# Mutations at the interface of a nanobody and a class IV adenylate cyclase

Target, class IV adenylate cyclase from Methanosarcinales: MIEVEVKACVENVKRFKDLLGRFGAKFSHAEEHVDVYYNNPDLRDFRVSDEALRLRRVNNLVLLTYKGKKIDSISKSRLEIECAISSFEEMDAILKSLGFLPVGEVVKHRHIYLIEELTICVDEVRNLGSFVEVELASSDESGVENGVRRAIGLLEQLGLSKDDLIRRSYLEMMLGGRS

Starting nanobody, numbered sequentially along the chain: QVQLVESGGGLVQPGGSLRLSCAASGSVTILYNVGWYRQAPGKQRELVAHINLYGPTNYADSVKGRFTISRDNAKNTVYLQMNSLKPEDTAVYYCNENRGRNRNPPLLGSGPGSSWGQGTQVTVSS

Modelled complex:
Amino acid sequence: MIEVEVKACVENVKRFKDLLGRFGAKFSHAEEHVDVYYNNPDLRDFRVSDEALRLRRVNNLVLLTYKGKKIDSISKSRLEIECAISSFEEMDAILKSLGFLPVGEVVKHRHIYLIEELTICVDEVRNLGSFVEVELASSDESGVENGVRRAIGLLEQLGLSKDDLIRRSYLEMMLGGRS
Amino acid sequence: QVQLVESGGGLVQPGGSLRLSCAASGSVTILYNVGWYRQAPGKQRELVAHINLYGPTNYADSVKGRFTISRDNAKNTVYLQMNSLKPEDTAVYYCNENRGRNRNPPLLGSGPGSSWGQGTQVTVSS
Repeated sequence: MIEVEVKACVENVKRFKDLLGRFGAKFSHAEEHVDVYYNNPDLRDFRVSDEALRLRRVNNLVLLTYKGKKIDSISKSRLEIECAISSFEEMDAILKSLGFLPVGEVVKHRHIYLIEELTICVDEVRNLGSFVEVELASSDESGVENGVRRAIGLLEQLGLSKDDLIRRSYLEMMLGGRS
Repeated sequence: QVQLVESGGGLVQPGGSLRLSCAASGSVTILYNVGWYRQAPGKQRELVAHINLYGPTNYADSVKGRFTISRDNAKNTVYLQMNSLKPEDTAVYYCNENRGRNRNPPLLGSGPGSSWGQGTQVTVSS
């Protein structure tokens, strides 16, 4: 499963949420994310290979996620594999025992809006600012280009442009902006 | 592949209650996004209630206030509590699990890769 994803900065979250409501997007729920990212450079350096391994605490869930390299030059679309985990602490210990090291933490508030097949995430990310992500699933790579075009079209209708798109992950922004 | 088994159906009088269960067999993790669907004779299958992985629920208008969907991740089970049952609730009830990240409930449980149970009959008659 390929997750089609585009991301952009948002200057005024309250105004953007109001605009989403007027556009017909329905608020679903809020999520609190505490994400720890791991790397094992002795095995394969994810900064070089453009991969990610993340252990996420979200509300009452723990999720382990692998993200493959970005598959196009415009969006943040990637192969994603995700599994629910019963214990954050034990999975963290397993990863460390296998030689993985925590390399960053991303903490955010996420508000989820839904319109048609699109998921719209309005994020307030600690120490980085506010962002929007538009997501949809594609069964294969042939649908990704159309999905990206649809996601960008939505952002343009909401007053953002192609020039506002960000291909860097929150982790990449934190590491680059904090060094 | 997740194998789903529904249970808890049966014959009940109007105004009665039933509790349906959707349990995973052979699963190594919890159930993700689960929907209860129903199909009455001569009608199309319809979404009744949905619970996504993150907790949010969604209900068909015809069952709001009467039905409650819930999950027990320790038991890999999703429940549908059906109260104040009416003859129009008579149908075969199916559970569906989808492991996608899309939080919208699919109206028909659609798409290749969805997992379905075999169904359980609910009959409401005096």

All structures and binding outcomes described here were computed, not measured.

## CDR2 and CDR3 along the target's strands

Trial 1 mutated binder tyrosine 54 to tryptophan and asparagine 104 to tyrosine. The predicted verdict was an impaired binder. In the parent sequence, Tyr54 in CDR2 packed against target His29, Glu31, Val58, Leu61 and Leu63, while Asn104 in CDR3 lay against target Leu114 and hydrogen-bonded to the Glu116 backbone. The variant could not be placed reliably. Either larger ring may have crowded an occupied site.

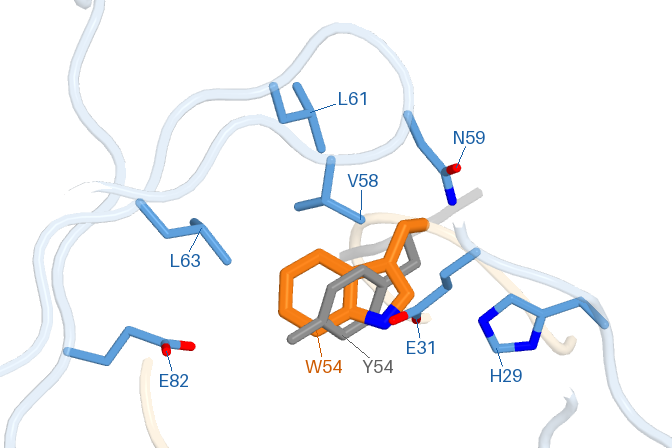
Tyrosine 54 to tryptophan near target His29, Glu31, Val58, Leu61 and Leu63, with the old side chain gray, the new one orange and target residues blue. In every panel, a dashed line is a polar contact in that particular model; some don't hold up in repeat predictions, and the text doesn't count them.

Trial 2 changed threonine 57 to proline and arginine 103 to tyrosine. Judged against the parent sequence, the pair diminished predicted binding. Thr57 in CDR2 had made no stable contact, and Arg103 in CDR3 had only grazed target Leu114 and Thr119. The variant's position was uncertain, and these sparse contacts did not explain the loss.

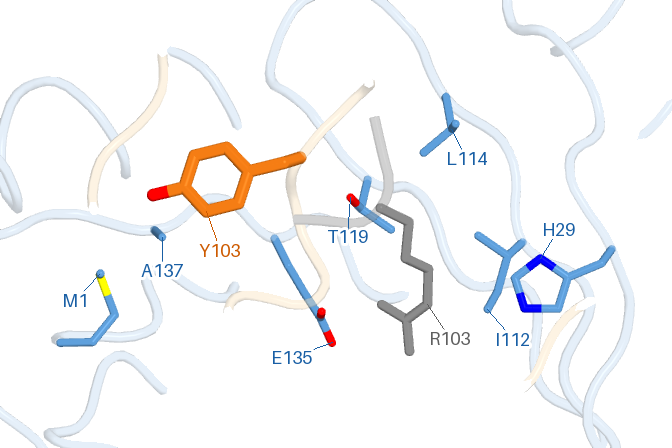
Arginine 103 to tyrosine near target Leu114 and Thr119.

In trial 3, the arginine 101 to lysine form was predicted to grip the target about as tightly as the parent sequence, which was retained. Arg101 in CDR3 had packed on target Glu3 and formed a salt bridge with Glu135, but lay near the like charges of target Arg56 and Arg110. Lys101 paired with target Glu80 instead. With several glutamates within reach, either positive side chain could apparently find a partner.

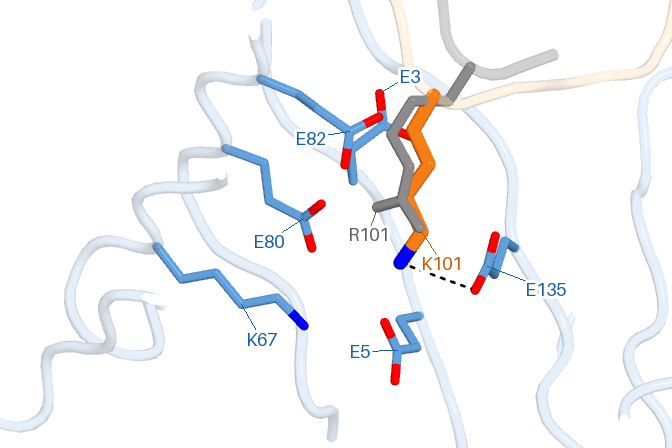
Arginine 101 to lysine among target Glu3, Glu80, Glu82 and Glu135.

Trial 4 mutated arginine 101 to valine and arginine 103 to tyrosine, following which the binder was expected to bind more weakly. No dependable binding geometry emerged. Valine could not replace the salt bridge from Arg101 to target Glu135, and the pair removed positive charge beside an acidic surface. Tyr103 had also been present in trial 2, however, so the loss could not be assigned to position 101.

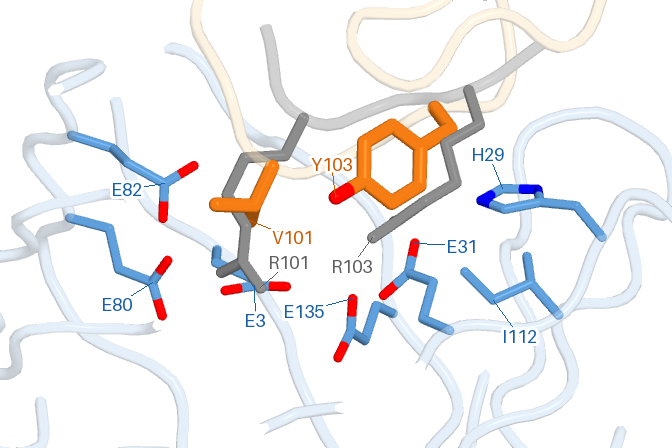
Arginine 101 to valine and arginine 103 to tyrosine near target Glu3, Glu80, Glu82 and Glu135.

## The target's N-terminus and surface loops

In trial 5, mutating glycine 113 to tyrosine in CDR3 favored predicted binding. Gly113 had made no lasting contact. Tyr113 packed against target Met1, Ala137 and Ser138 and hydrogen-bonded to the backbones of Ile2 and Ser138. A ring bearing a hydroxyl plausibly suited this site, which offered both nonpolar surface and accessible backbone groups. This variant became the parent sequence.

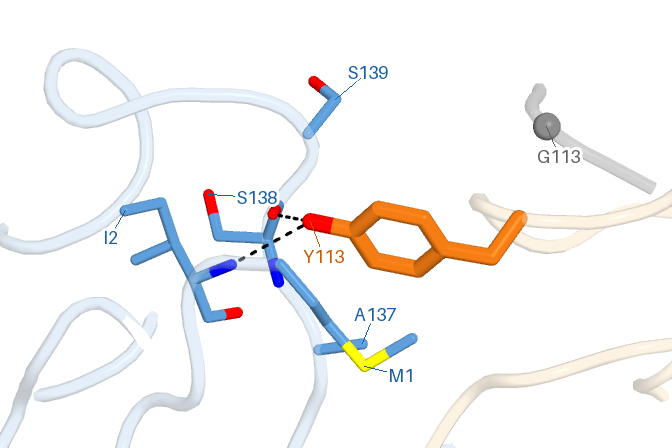
Glycine 113 to tyrosine near target Met1, Ile2, Ala137 and Ser138, with the old binder laid onto the new pose.

Trial 6 changed asparagine 102 to histidine and leucine 107 to arginine, both in CDR3. The computed verdict was a poorer binder. Asn102 had packed on target Glu117 and hydrogen-bonded to its backbone, and Leu107 had rested against Glu116 and Glu117. Although arginine could in principle complement these glutamates, the variant had no well-defined placement. Either the altered hydrogen-bond geometry or the change in packing may have been responsible.

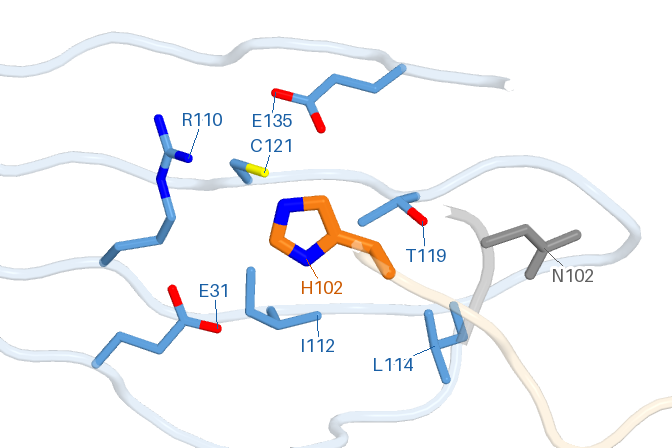
Asparagine 102 to histidine near target Glu31, Ile112, Leu114 and Thr119, with the variant laid onto the earlier design's pose.

Trial 7 combined asparagine 52 to tryptophan with proline 112 to alanine. Relative to the parent sequence, predicted binding was greatly diminished. Asn52 in CDR2 had only brushed target His29, whereas Pro112 in CDR3 had packed on target Ala137 and Ser139. The variant could not be positioned with confidence. Tryptophan may have been too bulky, or alanine may have loosened a loop that proline held in shape.

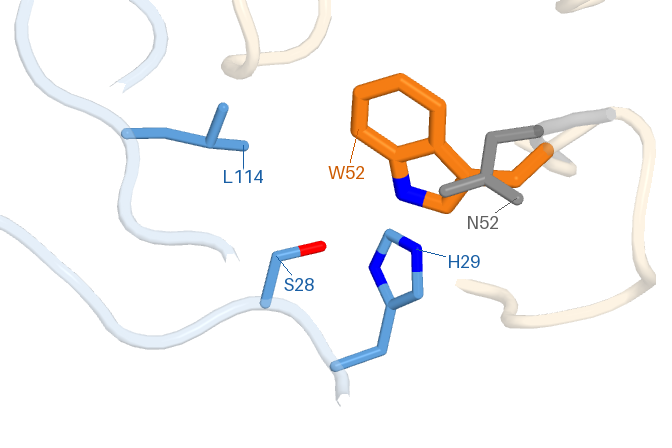
Asparagine 52 to tryptophan near target Ser28 and His29, with the variant laid onto the earlier design's pose.

## CDR1 at target Cys83 and Ala84

In trial 8, the threonine 29 to serine form was predicted to grip the target far more tightly. Binder Thr29 had made only glancing contact with target Cys83. Ser29 packed on target Ala84 and hydrogen-bonded to its backbone. Removing the methyl group while keeping the hydroxyl probably allowed a closer approach to the strand. The mutation was carried forward with Tyr113.

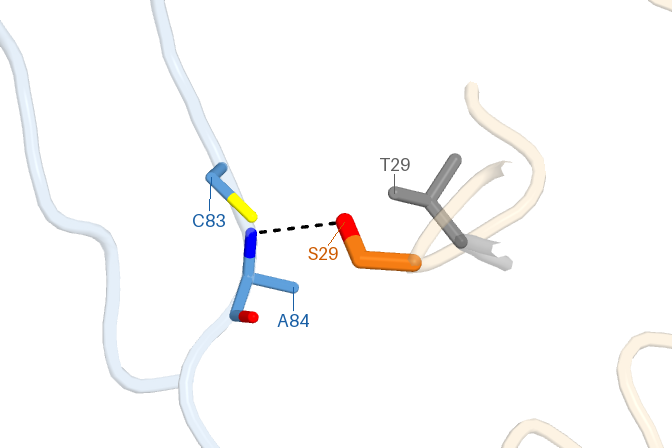
Threonine 29 to serine beside target Cys83 and Ala84.

## CDR3 positions 100 and 110, with sites in CDR2

Trial 9 introduced proline 56 to valine and glycine 100 to phenylalanine, after which modelled binding was much weaker. Pro56 in CDR2 had packed against target His29, and Gly100 in CDR3 had scarcely reached target Met1. No reliable arrangement was obtained. Both mutations replaced residues with unusual backbone preferences, so either could have disturbed a loop.

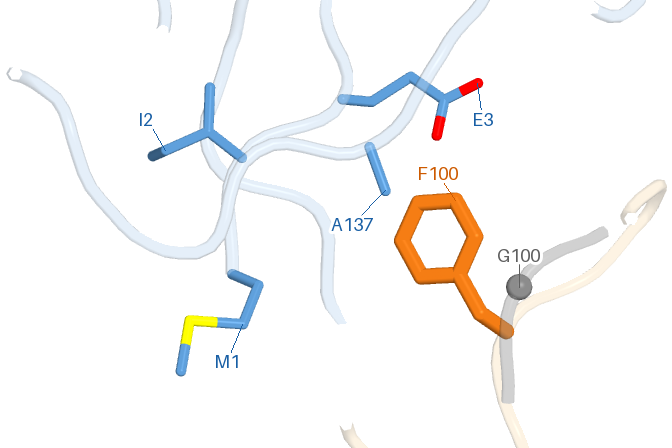
Glycine 100 to phenylalanine near target Met1, Ile2, Glu3 and Ala137.

In trial 10, serine 110 to proline strongly disfavored predicted binding. Neither residue made steady contact with the target, yet the binder shifted. Hydrogen bonds from binder Tyr32 to target Glu82 and from binder Asn102 to target His29 and Glu31 were lost. Tyr32 bonded to the target Ala84 backbone instead, and binder Arg103 gained a salt bridge with Glu31 while approaching the like charge of target Arg110. Proline probably acted indirectly, by restricting the CDR3 backbone.

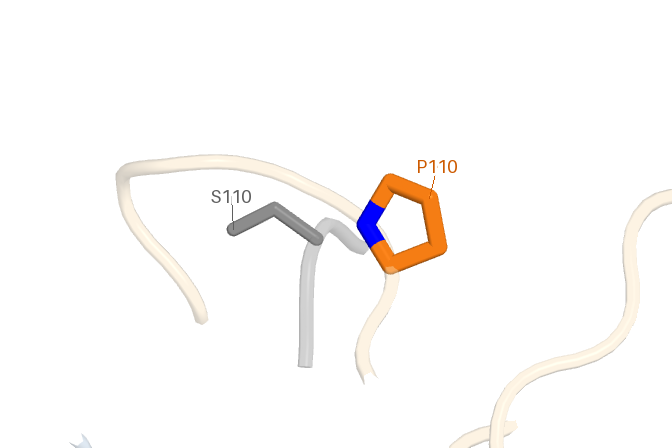
Serine 110 to proline, with the old binder laid onto the new pose and no target residue close enough to be drawn.

Trial 11 tested glycine 100 to phenylalanine alone. The predicted verdict was a severely impaired binder. Where glycine had hardly met the target, Phe100 packed on Met1, Ile2, Glu3 and Ala137, but the salt bridge between binder Arg103 and target Glu3 disappeared. The added packing apparently did not offset the disturbance to the surrounding loop.

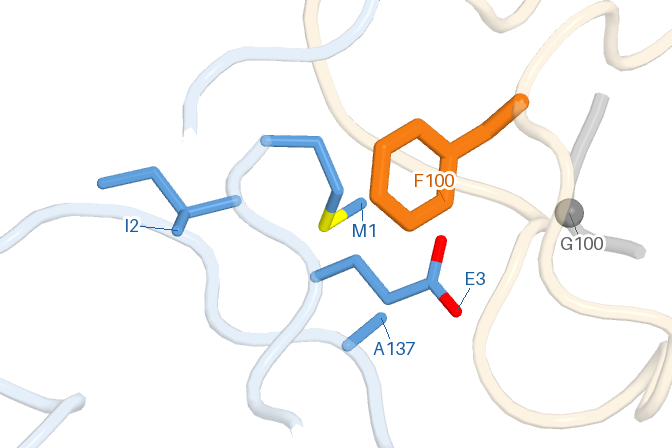
Glycine 100 to phenylalanine beside target Met1, Ile2, Glu3 and Ala137.

Trial 12 paired asparagine 58 to aspartate with glycine 100 to phenylalanine. Judged against the parent sequence, the pair sharply reduced expected binding. Position 58 in CDR2 went from no stable contact to a marginal one with target Lys26, and Phe100 packed on target Met1 and Ala137. Binder Arg101 and Arg103 lost their salt bridges to target Glu80 and Glu3, respectively, and binder Asn102 lost its hydrogen bond to His29. Asp58 thus offered no evident compensation for Phe100.

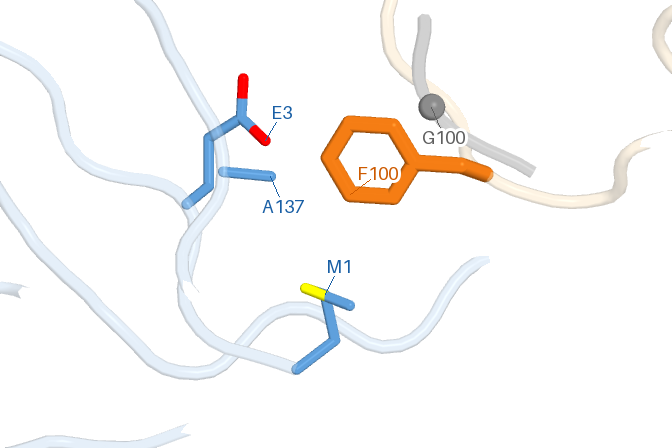
Glycine 100 to phenylalanine near target Met1, Glu3 and Ala137.

In trial 13, the form carrying glycine 100 to phenylalanine and serine 110 to proline was predicted to grip far less tightly. Phe100 packed on target Met1, Glu3 and Ala137, Pro110 made no lasting contact, and the binder shifted. Binder Arg103 paired with target Glu31 and packed on Ile112, but again neared target Arg110. Binder Tyr54 lost its packing on target His29, and Asn102 its hydrogen bonds to His29 and Glu31. The rearrangement resembled that seen with Pro110 alone.

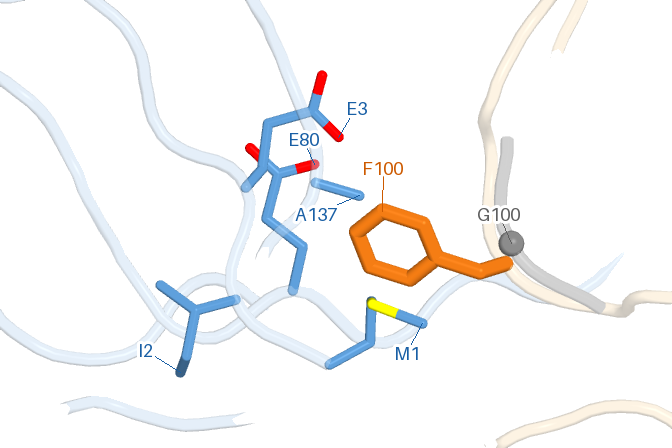
Glycine 100 to phenylalanine near target Met1, Glu3 and Ala137, with the old binder laid onto the new pose.

## Side chains across the three CDRs

In trial 14, following mutation of tyrosine 32 to phenylalanine, the binder was predicted to bind much more weakly. Tyr32 in CDR1 had hydrogen-bonded to target Glu82, which Phe32 only grazed. The bond from binder Asn102 to target His29 was also lost. Because the two rings differ only by a hydroxyl, that group appeared to be an important anchor.

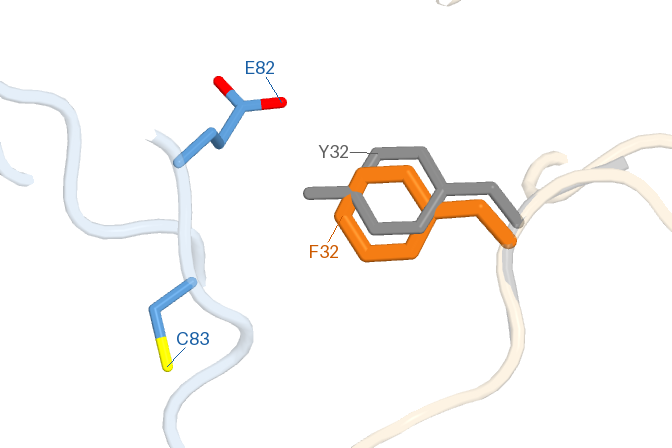
Tyrosine 32 to phenylalanine beside target Glu82 and Cys83.

In trial 15, leucine 53 to phenylalanine in CDR2 heavily disfavored computed binding. Leu53 had packed on target Leu61, and Phe53 also reached Leu63. In CDR3, Arg101 gained packing on target Glu3, Asn102 a bond to the Glu117 backbone, and Arg103 a salt bridge with Glu31. However, binder Ser29, Tyr32 and Asn102 lost their hydrogen bonds to target Ala84, Glu82 and His29, respectively. The larger ring may have pushed the adjacent CDR1 off its anchors.

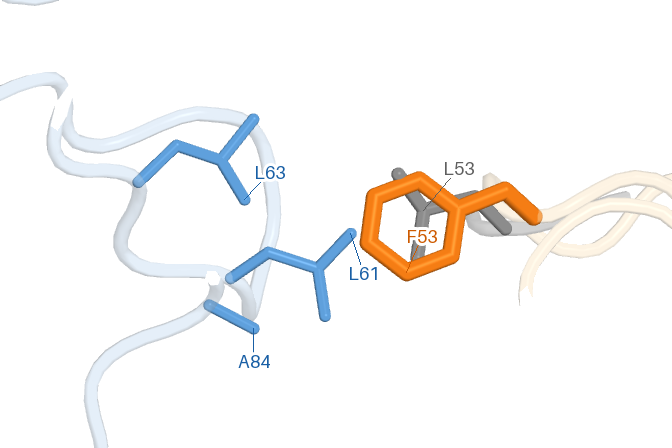
Leucine 53 to phenylalanine near target Leu61, Leu63 and Ala84.

Trial 16 combined glycine 100 to phenylalanine with leucine 107 to tyrosine. The predicted verdict was an improved binder, and both mutations were kept. In place of glycine's faint contact with target Met1, Phe100 packed on Met1, Glu3, Glu135, Leu136 and Ala137. Tyr107 lay against target Glu116 and Glu117, as leucine had. Binder Arg103 again lost its salt bridge to target Glu3, but Arg101 now formed one. Comparison with trial 11 showed that Tyr107 made the difference when Phe100 was present, perhaps by seating CDR3 so that the ring and Arg101 both fitted. Its own contacts did not explain this, and it was not tested alone.

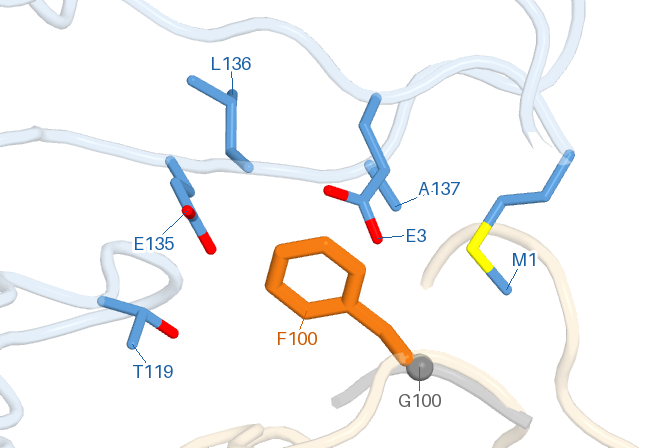
Glycine 100 to phenylalanine near target Met1, Glu3, Glu135, Leu136 and Ala137.

## Preferences of the target surface

The best design came from trial 16 and carried Ser29, Phe100, Tyr107 and Tyr113. It had a confidently modelled interface and was predicted to bind far better than the starting nanobody.

Its sequence was: QVQLVESGGGLVQPGGSLRLSCAASGSVSILYNVGWYRQAPGKQRELVAHINLYGPTNYADSVKGRFTISRDNAKNTVYLQMNSLKPEDTAVYYCNENRFRNRNPPYLGSGPYSSWGQGTQVTVSS

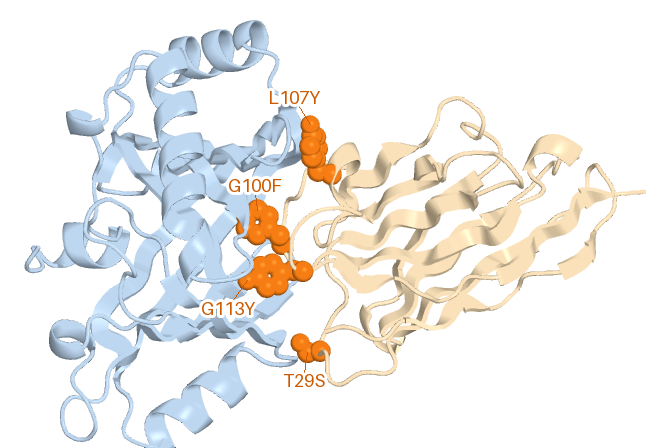
The whole final complex, with the target pale blue, the binder pale orange and side chains that differ from the start as orange spheres.

In CDR1, the predictions favored hydroxyl groups: a small serine at position 29 for the target Ala84 backbone and tyrosine at 32 for target Glu82, with Ile30 packing on Ala84. In CDR2, they favored retaining Leu53 against target Leu61, Tyr54 against His29, Glu31, Val58 and Leu61, and Pro56 against His29, although only position 53 was tested alone.

In CDR3, they were consistent with a need for positive charge at position 101, where arginine ultimately paired with target Glu3, Glu80 and Glu82 despite the nearby target Arg54. Binder Asn102 hydrogen-bonded to target Glu31 and Thr119, and Asn104 to the Glu116 backbone. The surface around target Met1 and Ala137 favored rings: Tyr113, flanked by binder Pro112, and Phe100 when accompanied by Tyr107 at target Glu116 and Glu117.

The predictions argued against proline at binder position 110, phenylalanine at 32 or 53, and Phe100 without Tyr107. Added packing was generally unhelpful when it displaced the hydrogen bonds and salt bridges already holding the binder in place.